Engineer: How does a small helical protein grip a site made largely of loops, where polar backbone lies between hydrophobic side chains? Our target is a cytochrome c domain-containing protein.

Its sequence is: MRFAPLFLLCFGTAFGADSFITKDEYAKLLYENPRGISCAKCHGEKGEGKIIASYKEEGKKRHLETTPIYMLDYARFKKGTQRAKGVMPQYYLTENEIAALYYYLQTINKPKQKEE

The starting minibinder, 78 residues long, is: SYMEIAKQLKELKAEFERLVKQLPPDQARPFKRNFYRLFRMGMRAIKKGESLRFVVAILAVSKFTVESLKDQIALNQQ

Here is the predicted structure of the unmutated complex.
Amino acid sequence: MRFAPLFLLCFGTAFGADSFITKDEYAKLLYENPRGISCAKCHGEKGEGKIIASYKEEGKKRHLETTPIYMLDYARFKKGTQRAKGVMPQYYLTENEIAALYYYLQTINKPKQKEE
Amino acid sequence: SYMEIAKQLKELKAEFERLVKQLPPDQARPFKRNFYRLFRMGMRAIKKGESLRFVVAILAVSKFTVESLKDQIALNQQ
């Protein structure tokens, strides 16, 4: 028996297992790290918004928070990802990447049990 | 205060520059593009006396950018 077949099997096993990804997994991973800079850190794991900073102004505690993005229609979502102004990272996403992010937000926020 | 935020941005810049060298150039590019845009925006906003809310937003996103950079470095080391 040759060592080459056994060696290839070890690489092939890891290679085959790591190469398969579902649409849902891809969309989730993209939302978490589209260009190394996470959407979730600012927008929440499901696009629900979150408090991203707290500060004091004239003795008052104030919160800085993002608003939910999961209810935007596709056109408004796409425009938001493409804006060059403000503090949001400039990702330069492809059409397919924008669609995958939108798909993630639609899917993760869809009611799962509808029994009426 | 604006002075405290400017100090934090400068400290964050130093940390960013030390960390970003650990990434391959192609992985580093989006981090550099976005961090330096935020840094310039923050310094300009402080100089112009823009709202504290806006300046704090710039600092928060800059911190998240450095946190994401640390996460990417850790992933590359696995």

Analyst: It has to reconcile hydrogen bonding with packing. Binder helix 2 lies against two target loops, while helix 3 reaches across target strands and a helix. Every structure and outcome here is computed rather than measured. Residues are the binder's unless I assign them to the target.

Engineer: Where does a variant with arginine 33 to methionine and alanine 60 to tyrosine stand against the start?

Analyst: Behind it in predicted binding. On helix 2, Met33 still touches target Tyr92 but cannot make arginine's hydrogen bond to the target's Gln90 backbone. On helix 3, Tyr60 meets target Ile52 as alanine does, and Asp71 loses its salt bridge to target Lys41. Either mutation could be responsible.

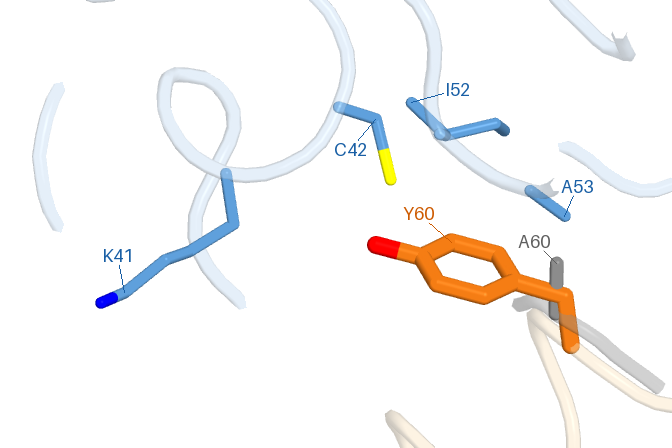
Alanine 60 to tyrosine, with the old side chain gray, the new one orange, and target Lys41, Cys42, Ile52 and Ala53 blue. These views use one predicted model apiece and draw its polar contacts as dashes; only those that persist from model to model count as bonds in the text.

Engineer: Would methionine 41 to isoleucine with serine 68 to glutamine make binding worse or better?

Analyst: Worse, as modelled. Gln68 on helix 3 reaches further than serine, bonding to the target's Ser38 backbone. But Ile41 on helix 2 largely loses methionine's contact with target Gly86, and target Lys41 pairs with Glu67 instead of Asp71.

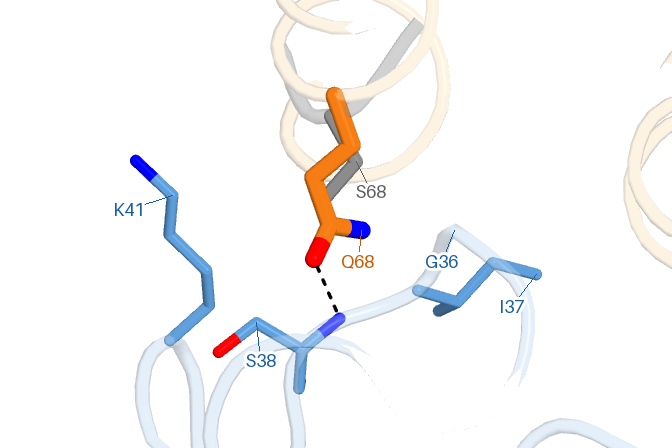
Serine 68 to glutamine, beside target Ile37, Ser38 and Lys41.

Engineer: What is your verdict on alanine 57 to lysine: help, hindrance or neither?

Analyst: A predicted help, so this becomes the parent sequence, the one we build on and compare against. From helix 3, alanine only grazes target Leu64 and Val87, whereas lysine rests against both. Its long hydrocarbon stem probably fills the gap.

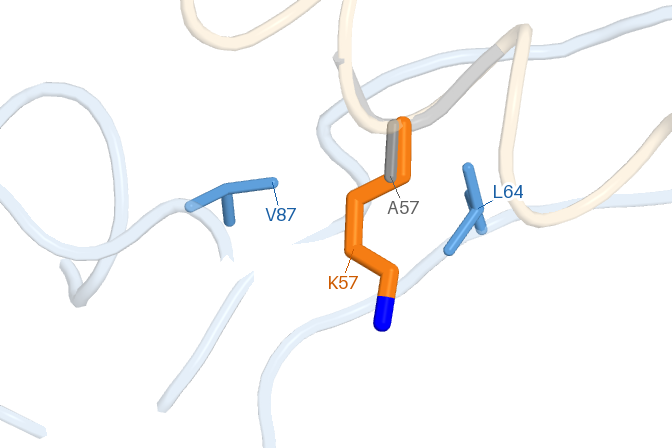
Alanine 57 to lysine, with target Leu64 and Val87.

Engineer: Can tyrosine 2 to lysine with serine 68 to asparagine be regarded as beneficial?

Analyst: No, the prediction is strongly detrimental. Asn68 keeps serine's bond to the target's Ser38 backbone and adds packing, while Pro30 leaves target Arg35 and Glu67 leaves target Lys41. Position 2, on helix 1, has no lasting target contact either way. The contacts hardly explain so large a drop.

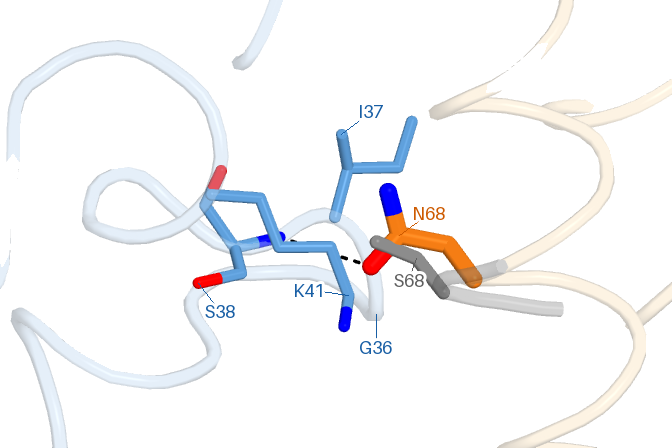
Serine 68 to asparagine, near target Ile37, Ser38 and Lys41.

Engineer: Evaluate the effect on affinity of asparagine 34 to phenylalanine with phenylalanine 64 to isoleucine.

Analyst: Predicted affinity decreases. Phe34 on helix 2 gains contact with target Val87 and Met88 but gives up the hydrogen bond to the target's Gln90 backbone. Ile64 on helix 3 keeps phenylalanine's partners, so I suspect the lost bond, though neither mutation is isolated.

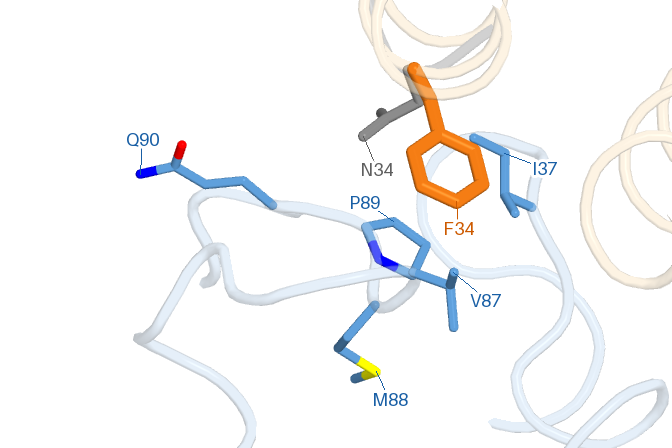
Asparagine 34 to phenylalanine, among target Ile37, Val87, Met88, Pro89 and Gln90.

Engineer: Where does arginine 33 to methionine with serine 68 to tyrosine stand relative to the parent sequence?

Analyst: About level in the predictions, so neither is kept. Met33 lets go of target Gln90 and Tyr92. Tyr68 moves the backbone bond from target Ser38 to Gly36 and lies along that loop, while Pro30 and Phe31 lose their hold on it. Gains and losses may cancel.

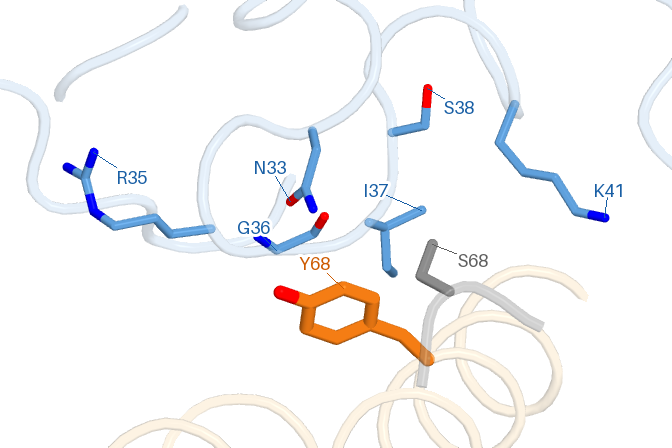
Serine 68 to tyrosine, alongside target Arg35, Gly36, Ile37 and Ser38.

Engineer: Would leucine 52 to tyrosine with leucine 75 to arginine make a worse binder or a better one?

Analyst: A better one, as computed, and both helix 3 mutations join the parent sequence. Arg75 settles against target Asn33, which leucine scarcely reaches, and a long polar side chain plausibly suits that neighbour. Tyr52 retains contact with target Tyr55 but here loses target Glu57. The credit belongs to the pair.

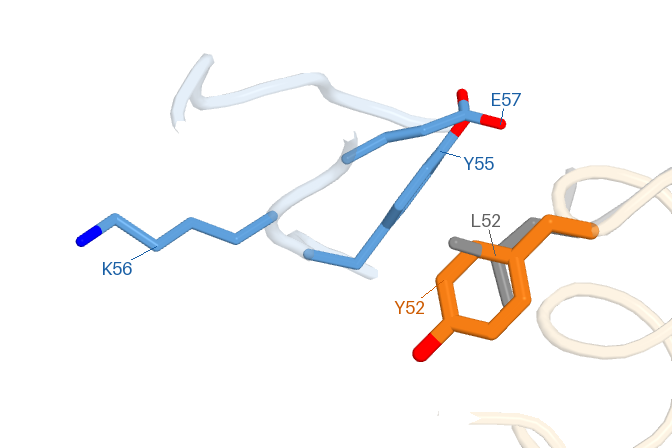
Leucine 52 to tyrosine, with target Tyr55, Lys56 and Glu57.

Engineer: Is phenylalanine 31 to tyrosine a help, a hindrance or neither?

Analyst: A large predicted hindrance. This helix 2 ring still covers target Gly36 and Ile37, and gains a bond to that glycine's backbone. However, Ser68 loses its bond to target Ser38, and Arg75 leaves target Asn33. Accommodating one hydroxyl seems to disturb neighbouring contacts.

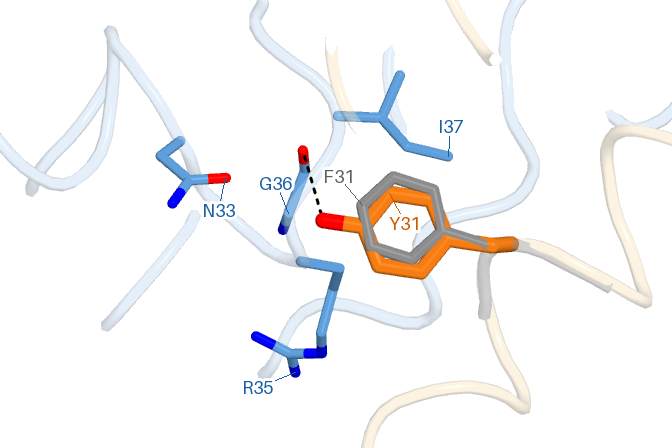
Phenylalanine 31 to tyrosine, beside target Asn33, Gly36 and Ile37.

Engineer: Is aspartate 71 to asparagine beneficial for engaging the target?

Analyst: No, it is modelled as severely detrimental. The amide is similar in size but uncharged, so the salt bridge from this helix 3 position to target Lys41 disappears. Ser68 and Arg75 also lose contacts. Glu67 picks up the lysine, apparently an inadequate substitute.

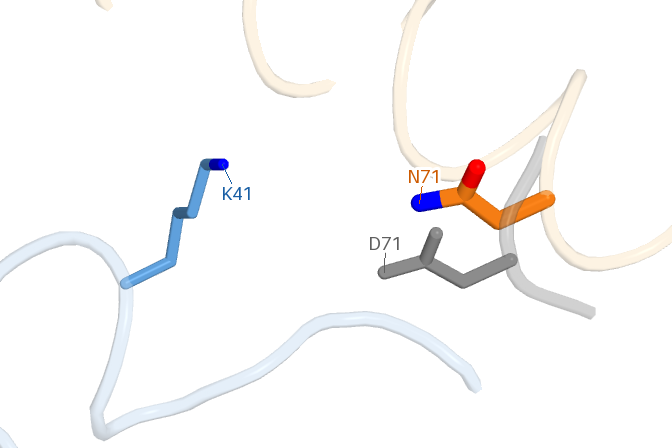
Aspartate 71 to asparagine, with target Lys41.

Engineer: How does affinity respond to serine 68 to arginine with arginine 75 to glutamine?

Analyst: It is expected to decrease. The shorter Gln75 no longer holds target Asn33. Arg68 bonds to the target backbone at Gly36 instead of Ser38, and Pro30 and Phe31 come away from that loop, possibly through crowding.

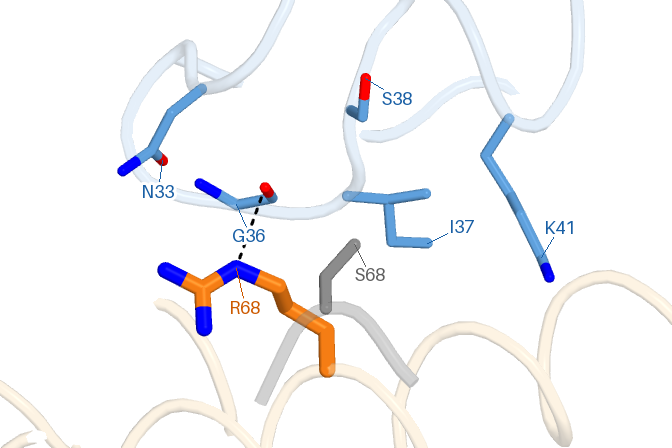
Serine 68 to arginine, near target Gly36, Ile37 and Ser38.

Engineer: Where does phenylalanine 64 to isoleucine with serine 68 to asparagine place us?

Analyst: Ahead of the parent sequence in predicted binding, and both carry forward. Ile64 preserves packing against target Lys41, Cys42 and Ile52. Asn68 keeps the backbone bond to target Ser38 while adding contact with target Ile37 and Lys41. Each mutation also appears in an earlier losing pair, so either their partners there cause the harm or these two work best together.

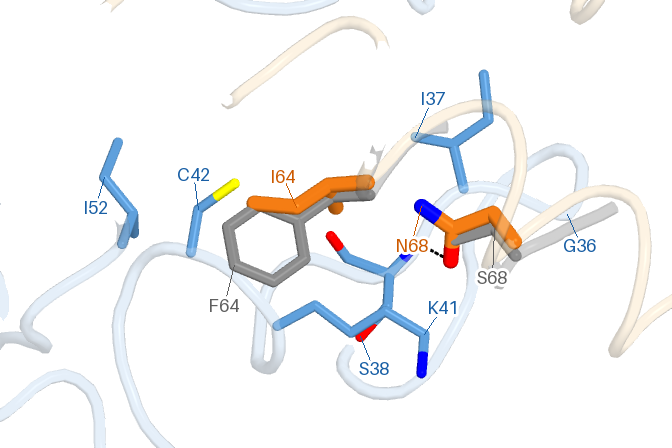
Serine 68 to asparagine and phenylalanine 64 to isoleucine, with target Ile37, Ser38, Lys41, Cys42 and Ile52.

Engineer: Would asparagine 68 to lysine then make binding worse or better?

Analyst: Far worse, by prediction. Lysine touches the same region but loses the backbone bond to target Ser38. Target Lys41 also switches from Asp71 to Glu67, perhaps because another positive charge now sits beside it.

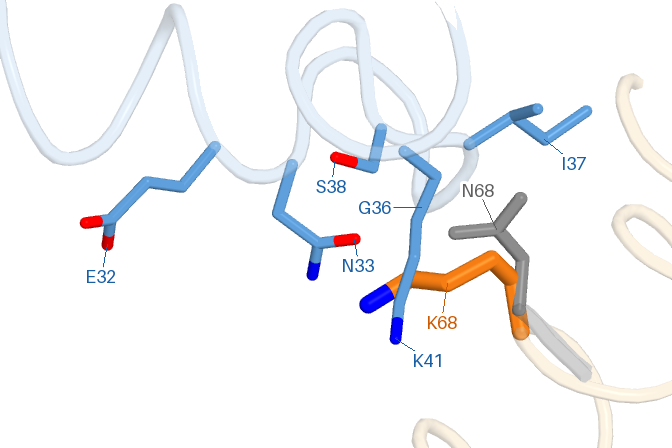
Asparagine 68 to lysine, beside target Ile37, Ser38 and Lys41.

Engineer: Your verdict on arginine 37 to asparagine with alanine 60 to leucine?

Analyst: A major hindrance to modelled binding. From helix 2, Arg37 bonds to the target backbone at Ala84, Gly86 and Met88, whereas the short asparagine holds nothing. Leu60 gains packing against target Ala53 and Leu64, though Val56 loses the latter. The missing arginine network is the likelier cause.

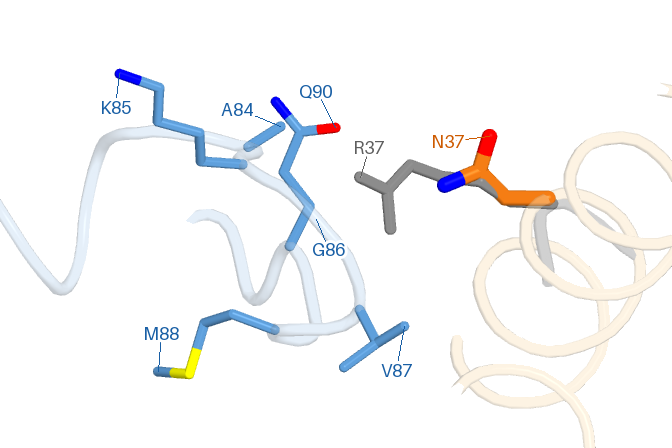
Arginine 37 to asparagine, with target Ala84, Gly86, Met88 and Gln90.

Engineer: Can arginine 33 to leucine with asparagine 34 to aspartate be called beneficial?

Analyst: No, it is computed to be detrimental. Both positions lose their bonds to the target's Gln90 backbone, and Leu33 also leaves target Tyr92. Asp34 still packs as asparagine does, but neither new side chain donates hydrogen bonds, which probably matters here.

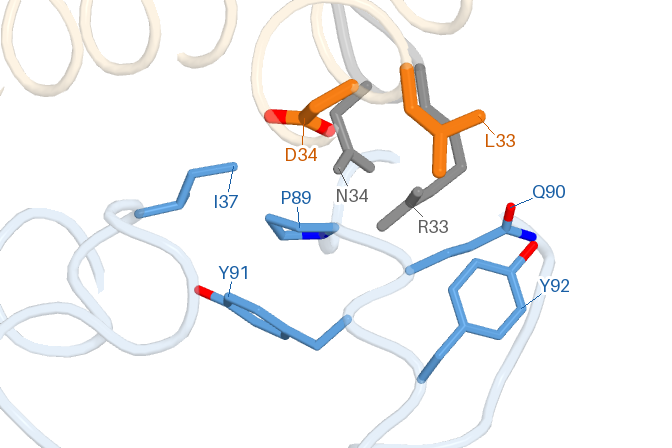
Asparagine 34 to aspartate and arginine 33 to leucine, near target Pro89, Gln90 and Tyr92.

Engineer: Evaluate arginine 33 to glutamate with arginine 53 to tyrosine.

Analyst: Predicted affinity falls. Glu33 loses the bond to target Gln90 and only brushes target Tyr92. On helix 3, Arg53 bonds to the target's Tyr55 and His63 backbone, while tyrosine keeps only the packing against target Leu64. Both losses may contribute.

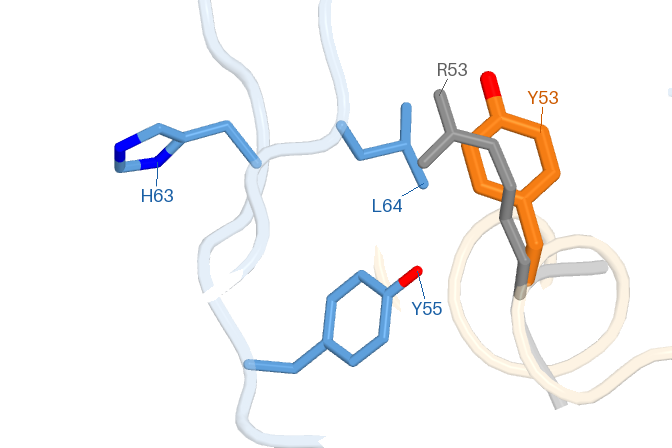
Arginine 53 to tyrosine, with target Tyr55, His63 and Leu64.

Engineer: How does asparagine 34 to glutamate with arginine 75 to threonine compare with the parent sequence?

Analyst: Far behind it, as predicted. Glu34 retains asparagine's contacts, including the backbone bond to target Gln90, but Arg33 loses its own bond there. Thr75 leaves target Asn33, and Pro30 leaves target Arg35. The new negative charge may distract Arg33, though the pair prevents a firm attribution.

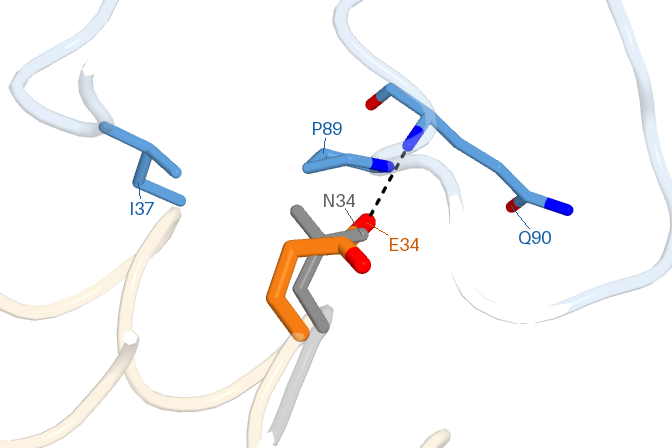
Asparagine 34 to glutamate, beside target Ile37, Pro89 and Gln90.

Engineer: Would arginine 37 to glutamine with methionine 41 to glutamine be worse or better?

Analyst: Worse for expected binding. Gln41 trades packing against target Gly86 for a bond to its backbone, but Gln37 loses all of arginine's bonds to that loop. The gain seems too small to replace them.

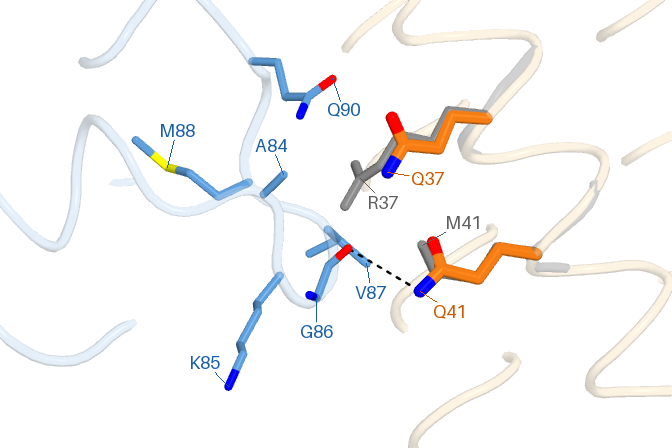
Arginine 37 to glutamine and methionine 41 to glutamine, with target Ala84, Gly86, Met88 and Gln90.

Engineer: Which design comes out best overall?

Analyst: The one carrying Tyr52, Lys57, Ile64, Asn68 and Arg75, all on helix 3. It is predicted to bind far better than the start, with a confidently modelled interface.

Its sequence is: SYMEIAKQLKELKAEFERLVKQLPPDQARPFKRNFYRLFRMGMRAIKKGESYRFVVKILAVSKITVENLKDQIARNQQ

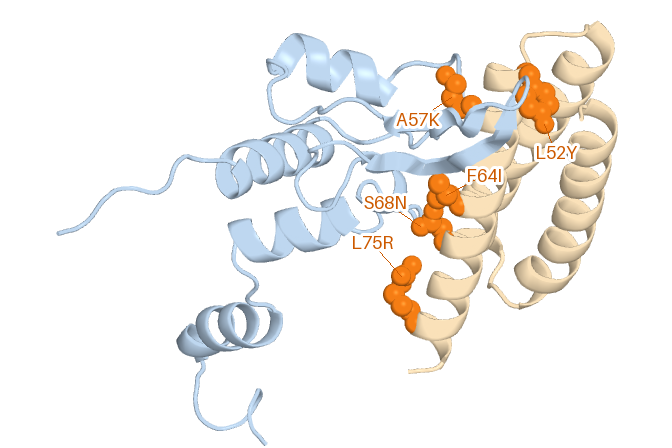
The whole final complex, with the target pale blue, the binder pale orange, and side chains that differ from the start as orange spheres.

Engineer: So what does this target want from a binder?

Analyst: The predictions favor hydrogen bond donors that reach its loop backbones: Arg37 for target Ala84, Gly86 and Met88, Arg33 and Asn34 for target Gln90, and a compact Asn68, paired with Ile64, for target Ser38. They also favor a negative Asp71 opposite target Lys41.

Around these, the favored packing puts Phe31 against target Gly36 and Ile37, and Leu38, Val61 and the long Lys57 against target Val87. Arg53 bonds to the target strands, while Tyr52 and Arg75, supported only as a pair, meet target Tyr55 and Asn33.

The predictions argue against a hydroxyl on Phe31, a neutral amide at 71 and lysine at 68. Less directly, from paired mutations, they discourage shortening Arg37 or Arg75 and placing an acid or aromatic ring at 34. An added contact is a poor guide by itself, since variants that gain one often lose established contacts nearby.